# Nanobody design against a Pseudoxanthomonas tetratricopeptide repeat-containing protein

Target, a tetratricopeptide repeat-containing protein from unclassified Pseudoxanthomonas (possibly one domain of it): MSQPRFPSDSLHHWQALTRAANAVFAQGKLDDAITIYRQAVDAAEPLLASDSPPDPAIAAYTVSRLNLAEALDRAGDAERAANELVGIHLRLLKMALDPGLPQDWRDAALCHSQRSHLELQHFLRTHEHPGIARLLQASHPPVTTLN

Starting nanobody (both chains numbered sequentially): QVQLVESGGGLVQAGGSLRLSCAASGRTRKLKSEGWFRQAPGKEREIVGAISLFLGDEYYADSVRGRVTISRDYAQNTVYLQMNSLKPEDTAVYYCAALNSFIFSRLLRLEEYKYWGQGTQVTVSS

Co-folded model of the target and the binder:
Amino acid sequence: MSQPRFPSDSLHHWQALTRAANAVFAQGKLDDAITIYRQAVDAAEPLLASDSPPDPAIAAYTVSRLNLAEALDRAGDAERAANELVGIHLRLLKMALDPGLPQDWRDAALCHSQRSHLELQHFLRTHEHPGIARLLQASHPPVTTLN
Amino acid sequence: QVQLVESGGGLVQAGGSLRLSCAASGRTRKLKSEGWFRQAPGKEREIVGAISLFLGDEYYADSVRGRVTISRDYAQNTVYLQMNSLKPEDTAVYYCAALNSFIFSRLLRLEEYKYWGQGTQVTVSS
């Protein structure tokens, strides 16, 4: 019997904020969605310092910032959307290379950084952003993210 | 490779209830979200609702909000769609689908779902 999650009060708080933001996003109330997604990002940050399994914590953090970026982009704020996407990628690479973190956290961060890399590429399909283009060229190893 | 198999469809009177099941098998670890869609004759396939398999977030389309619930049985790797207060307008083929993403805007988009069941017919008589 496998349980994919380790529930906690912080995770429940994050889930409630995310559900609320999703509801207003689906209604097209983008300013409200941005406000609540930003709160979800803040709620996800302490999960990265928890003793729980790394994948759900990193996933919650990553999804929060990805959802915020999507809402910002749809609201026409492509610059702040790009900042969120870059922030995710750099944070995950920093975690993957942090010798102070346990190996399972470093491995999970590296795995999730492949997703953030793809999201940066996706952003460039509809936006021109020289900074992201340079970031992808600098951080694009042939097999694994070794930089 | 992932297989999704729906069951539980059938004929029901208006005001009645049905519970649809979507059993997933194969390499399901990569699945992050599952959704339910429906397609009435002559209409485009539309979302009914979706759930994040890992993070527990739920979404329901306005046309069914308050009448449907998505739930998950992790032991059986099965997602359920409970439908109550059914109307003739709910008559459609219902599909379960899955995708490898938690991003909410993508859960709403049919083209993001990579794995699909074959569908189950729900018919609501007046």

All structures and effects on binding described here came from computation, and none was measured in an experiment.

## Step 1: L55A/I103V

In the starting binder, L55 in CDR2 lay against target W14 and V63, with a backbone hydrogen bond to Q15. I103 in CDR3 rested on target L66.

The variant ranked higher and became the working design. A55 only grazed target W14 and Q15, while V103 kept L66 and also reached E70. Hydrogen bonds appeared from binder D57 to target N22 and from binder N100 to target R115. Smaller side chains may have let the loops settle better, though neither change was tested alone.

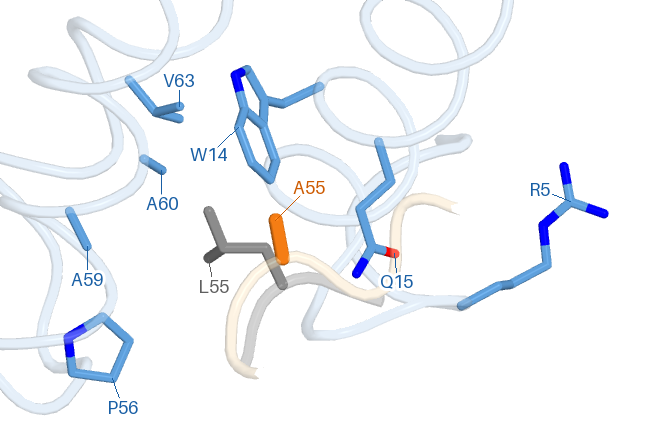
L55A, with the old side chain in gray, the new one in orange and target residues, including W14, Q15 and V63, in blue. Here and below, any dashes link polar atoms that lie close in one sampled model; the text counts only contacts that most of the models share.

## Step 2: F104K/R109L

Both positions were in CDR3. F104 sat against target N22, F25 and A26, and its backbone hydrogen-bonded to N67. R109 formed a salt bridge with target E70 but also lay near the like charge of R74.

The result was a large predicted loss, and the pair was dropped. No reliable bound arrangement emerged. Lysine put a charge where an aromatic ring had covered a largely nonpolar patch, and leucine could not form the salt bridge, so either could have been responsible.

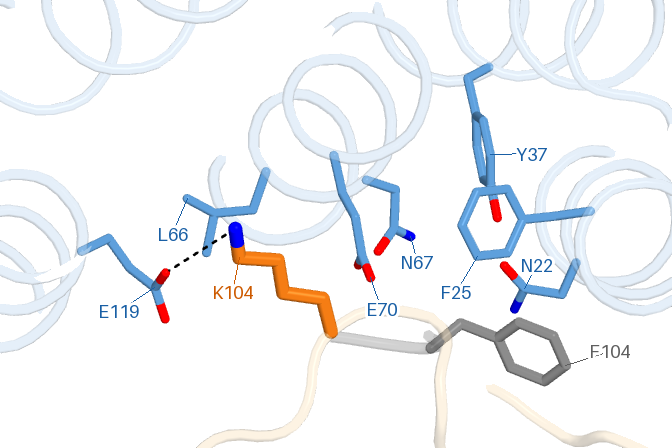
F104K with target N22, F25, L66, N67 and E70.

## Step 3: Y59V/S105F/L108I

Binder Y59 in CDR2 and L108 in CDR3 both touched target A26. S105, also in CDR3, lay against target F25 and hydrogen-bonded to E70.

This variant was a much poorer predicted binder, so the working design stayed. The complex could not be modelled with confidence. Phenylalanine may have been too bulky for the serine's place and could not keep its hydrogen bond, but the other two changes might also have weakened the cover over target A26.

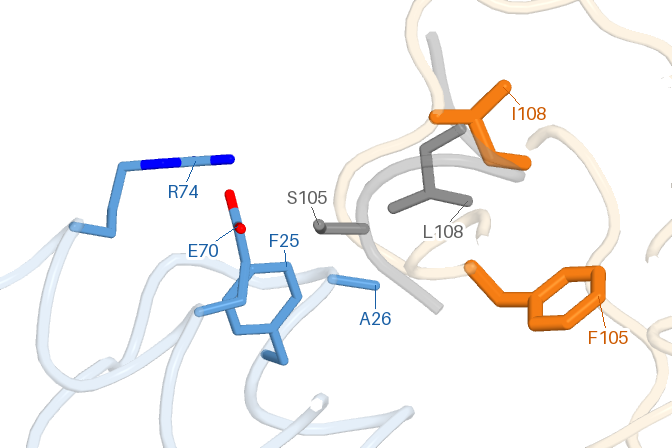
S105F and L108I laid onto the earlier design's pose, near target F25, A26, E70 and R74.

## Step 4: R106G

R106 in the binder's CDR3 made a salt bridge with target E119, while sitting close to the positively charged target R115.

Glycine ranked far lower and was discarded. It left no dependable pose, and this time a single change was accountable. The salt bridge was probably worth more than any repulsion from R115 cost, although glycine may also have made the loop too flexible.

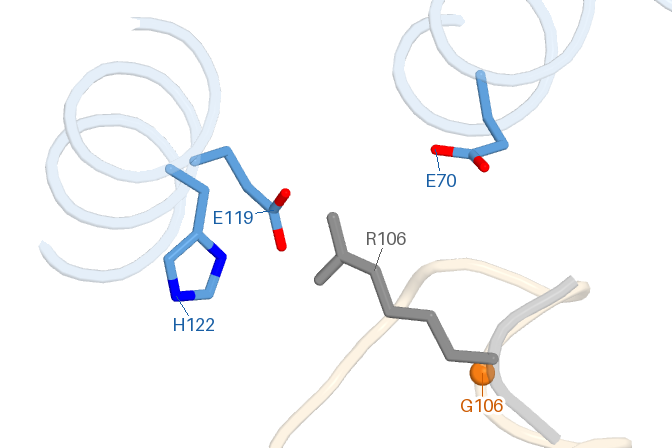
R106G with target E70, E119 and H122.

## Step 5: L108M

Binder L108 made its contact with the small side chain of target A26.

Methionine was expected to hurt, and leucine stayed. M108 touched target F25 in place of A26. Both side chains are hydrophobic, so shape was the likelier issue: branched leucine may have fitted this spot better than the longer, more flexible methionine.

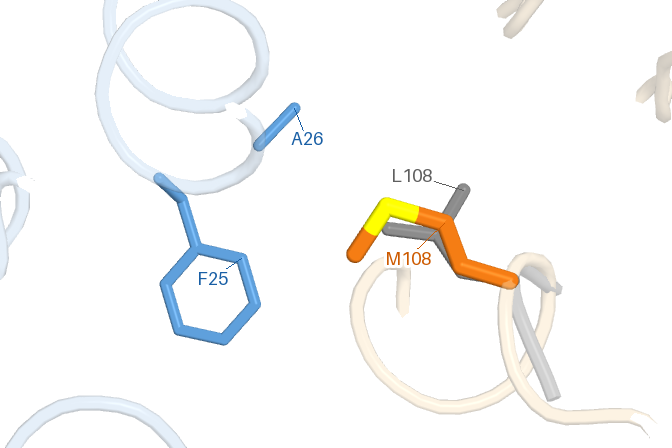
L108M beside target F25 and A26.

## Step 6: F102S/F104M

These changes replaced two aromatic rings in CDR3. F102 leaned on target V63, and F104 covered target N22, F25 and A26 while bonding to N67 through its backbone.

By the score the variant was far inferior, and it was not kept. Its placement on the target was uncertain. Methionine retained hydrophobic character at 104 but lacked the flat ring, which may have mattered next to target F25. A cost from the polar serine at 102 could not be separated from that.

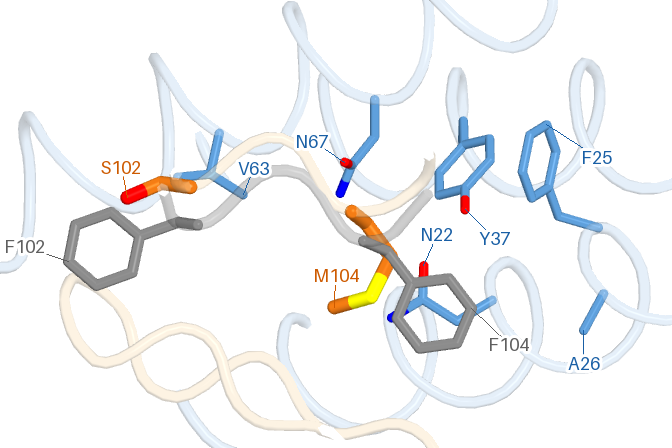
F104M and F102S with target N22, F25, A26, V63 and N67.

## Step 7: F54L

F54 in CDR2 had touched target P4, D55, P56 and A59 at the start, but it had no consistent target contact in the working design.

Leucine gave a predicted gain and was carried forward. L54 nestled against target W14, P56, A59 and A60, and the backbone of binder A55 gained a hydrogen bond to target R19. The bond from binder N100 to target R115 disappeared, as did the contact of binder V103 with target E70. Leucine apparently fitted this hydrophobic patch where the larger, rigid ring had not settled.

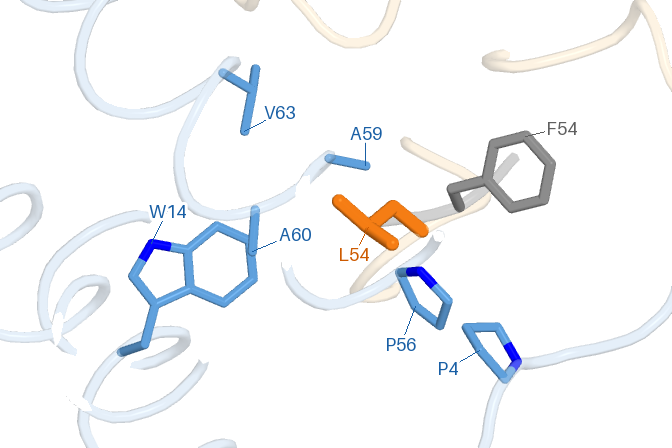
F54L among target W14, P56, A59 and A60.

## Step 8: D57G

D57 in the binder's CDR2 lay along target R19 and hydrogen-bonded to N22.

The glycine variant was a better predicted binder and became the working design. G57 only brushed target R19, so the contacts did not explain the improvement. Glycine may have allowed a more comfortable backbone turn, or spared the cost of stripping water from a carboxylate.

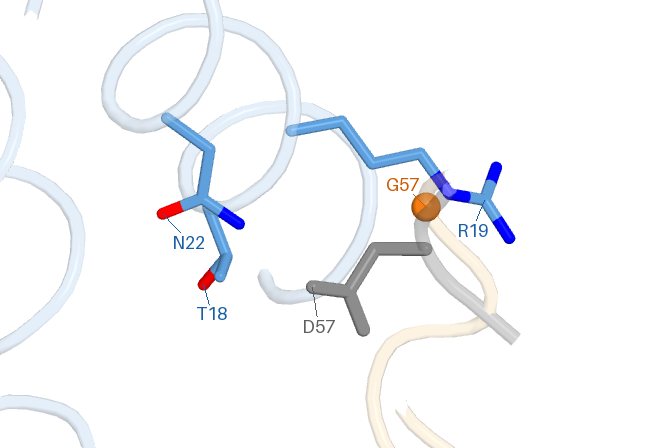
D57G near target T18, R19 and N22.

## Step 9: A55L/S105V

Binder A55 now sat against target W14 and T18, with its backbone bonded to R19. Binder S105 touched target F25 and E70.

Together the changes ranked far lower, and both were rejected. No trustworthy complex was obtained. Leucine had occupied 55 in the starting design, but with 54 and 57 altered there may no longer have been room for it. Equally, branched valine may have crowded position 105.

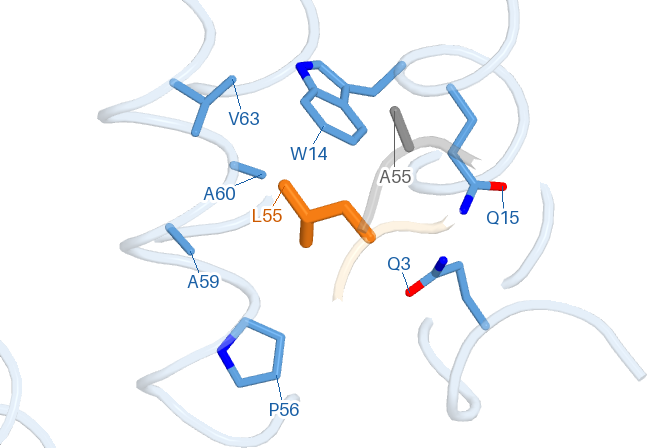
A55L with target W14, Q15 and V63.

## Step 10: S105A

This step changed only binder S105, removing the hydroxyl from the residue that met target F25 and E70.

The ranking was essentially unchanged, and the working design kept serine. A105 touched the same target residues, so the hydroxyl appeared dispensable. Small size may have been what counted, which would fit the results with phenylalanine and valine, although those had come with other changes.

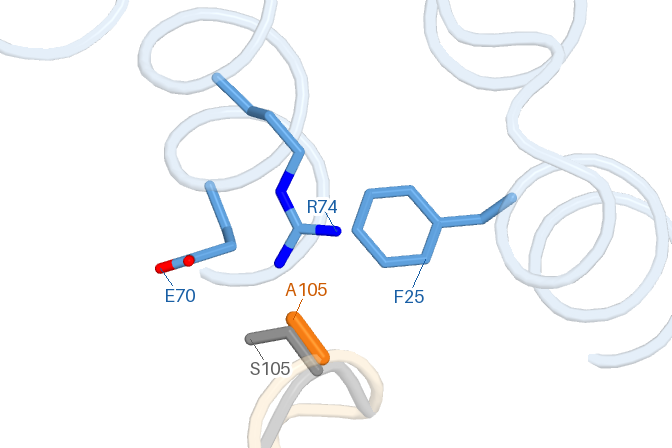
S105A beside target F25, E70 and R74.

## Step 11: L53S/F102A

L53 in CDR2 had no lasting contact with the target. F102 in CDR3 rested on target A59 and V63.

There was neither a predicted gain nor a loss, and the pair was not adopted. S53 also stayed clear of the target, and A102 kept just a faint contact with target V63. Unless the changes offset each other, the ring at 102 contributed little. In hindsight, that made F104M the stronger suspect in step 6, though serine and alanine need not behave alike.

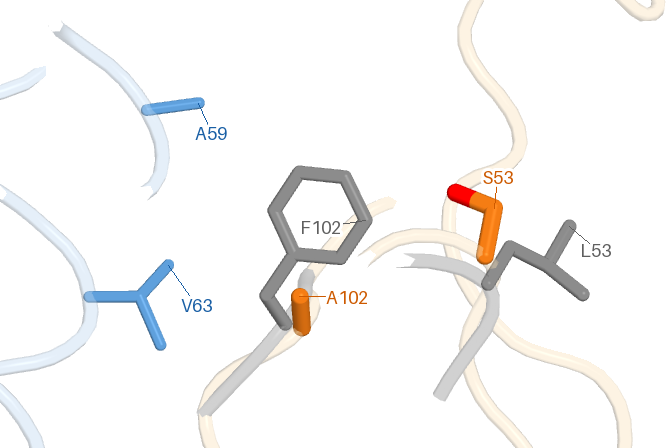
F102A and L53S, with target A59 and V63.

## Step 12: L54P/G56N

In CDR2, L54 contacted target W14, A59 and A60 and made a backbone hydrogen bond to Q15. G56 only skimmed target R19.

The pair was expected to hurt badly and was set aside. The binder shifted on the target, leaving P54 against target A59 alone and N56 lightly touching T18, N22 and V63. Binder A55 lost target T18, binder F102 lost target A59, and binder F104 lost target A26. Proline has no backbone NH and restricts loop shape, so it plausibly disrupted the fit at 54, but asparagine may have contributed.

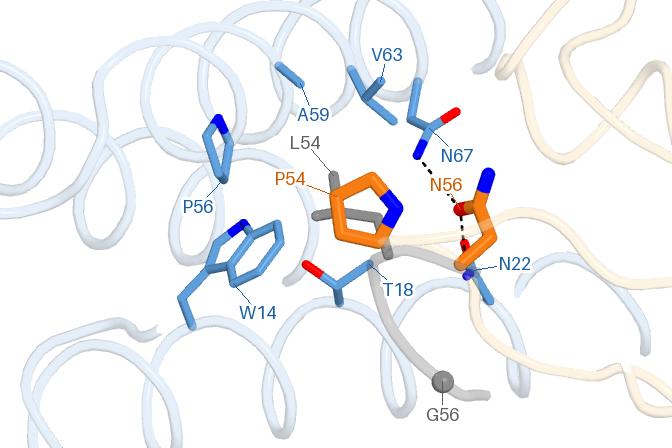
L54P and G56N with target W14, T18, N22, A59 and V63.

## Step 13: S52D/G56E/F102A

In CDR2, S52 had no regular target contact and G56 had only its slight one with target R19. F102 in CDR3 still lay on target A59 and V63.

This combination was superior by the score and became the working design. The new contacts were all light: D52 with target N22, E56 with target Q15 and R19, and A102 with target V63. Negative charge near R19 may have helped, though no salt bridge was seen there and removing D57 had earlier been favorable. The apparent neutrality of F102A in step 11 pointed toward the acidic changes, without isolating either.

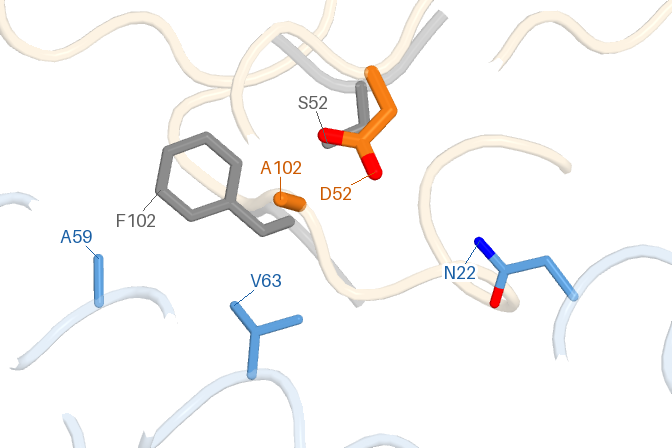
F102A and S52D with target N22, A59 and V63.

## Step 14: K114E

This change reversed the charge of binder K114, a CDR3 residue with no persistent target contact.

The variant ranked about level with the working design, which retained lysine. E114 did not engage the target either, so charge at this distance probably mattered little.

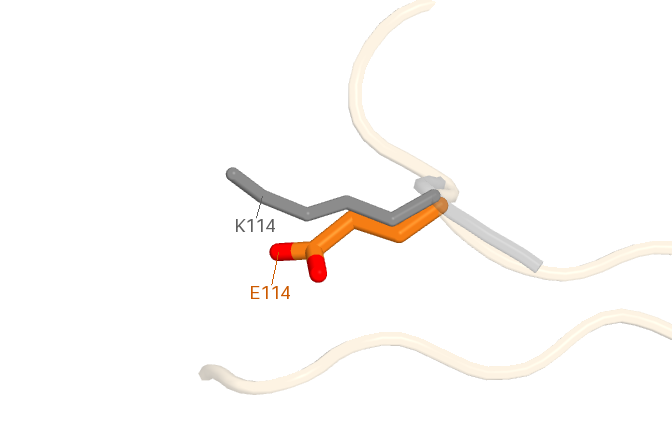
K114E, with no target residue close enough to be drawn.

## Step 15: F104P/R106V

Binder F104 still lay across target N22, F25 and A26 with its backbone bond to N67, and binder R106 still paired with target E119.

A large predicted loss followed, and the working design stood. The variant had no credible bound pose. Proline removed the ring and constrained the backbone, while valine removed the salt bridge. Step 4 suggested that losing the arginine could have been enough by itself.

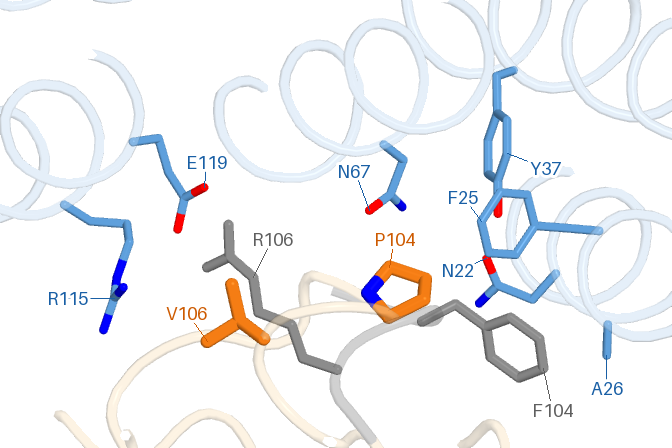
F104P and R106V with target N22, F25, N67, R115 and E119.

## The final design

The best design was the one from step 13, carrying S52D/F54L/L55A/G56E/D57G/F102A/I103V. It ranked far higher than the start, and its interface was predicted with confidence.

Final sequence: QVQLVESGGGLVQAGGSLRLSCAASGRTRKLKSEGWFRQAPGKEREIVGAIDLLAEGEYYADSVRGRVTISRDYAQNTVYLQMNSLKPEDTAVYYCAALNSAVFSRLLRLEEYKYWGQGTQVTVSS

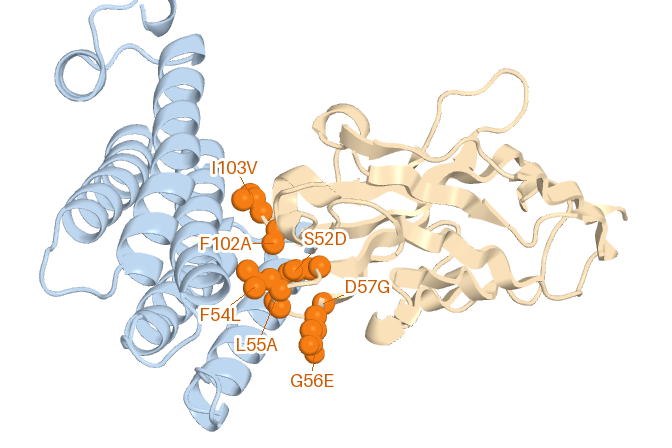
The whole final complex, with the target in pale blue, the binder in pale orange and side chains that differ from the start as orange spheres.

## What this target wants from a binder

The predictions favored a compact CDR2 against the target's helices. Binder L54 supplied an aliphatic side chain for target W14, A59 and A60, and a small A55 fitted beside target W14 and T18. Their backbones hydrogen-bonded to target Q15 and R19, respectively. Glycine was preferred to aspartate at binder 57, while acidic residues at 52 and 56 were favored as part of a combination.

In CDR3, the predictions favored keeping the aromatic F104 over target N22, F25 and A26, with its backbone bond to N67, and the positive R106 opposite target E119. Every variant that replaced either ranked far lower, although only R106 was changed alone. Around these, the modelled interface used hydrophobic V103 on target L66, a small serine or alanine at 105 beside target F25 and E70, and leucine in preference to methionine at 108. Binder positions 53, 102 and 114 looked more tolerant.

The clearest thing to avoid was losing R106. Proline at 54, replacement of F104 and larger side chains at 55 or 105 also accompanied predicted losses, but that evidence came from combined changes.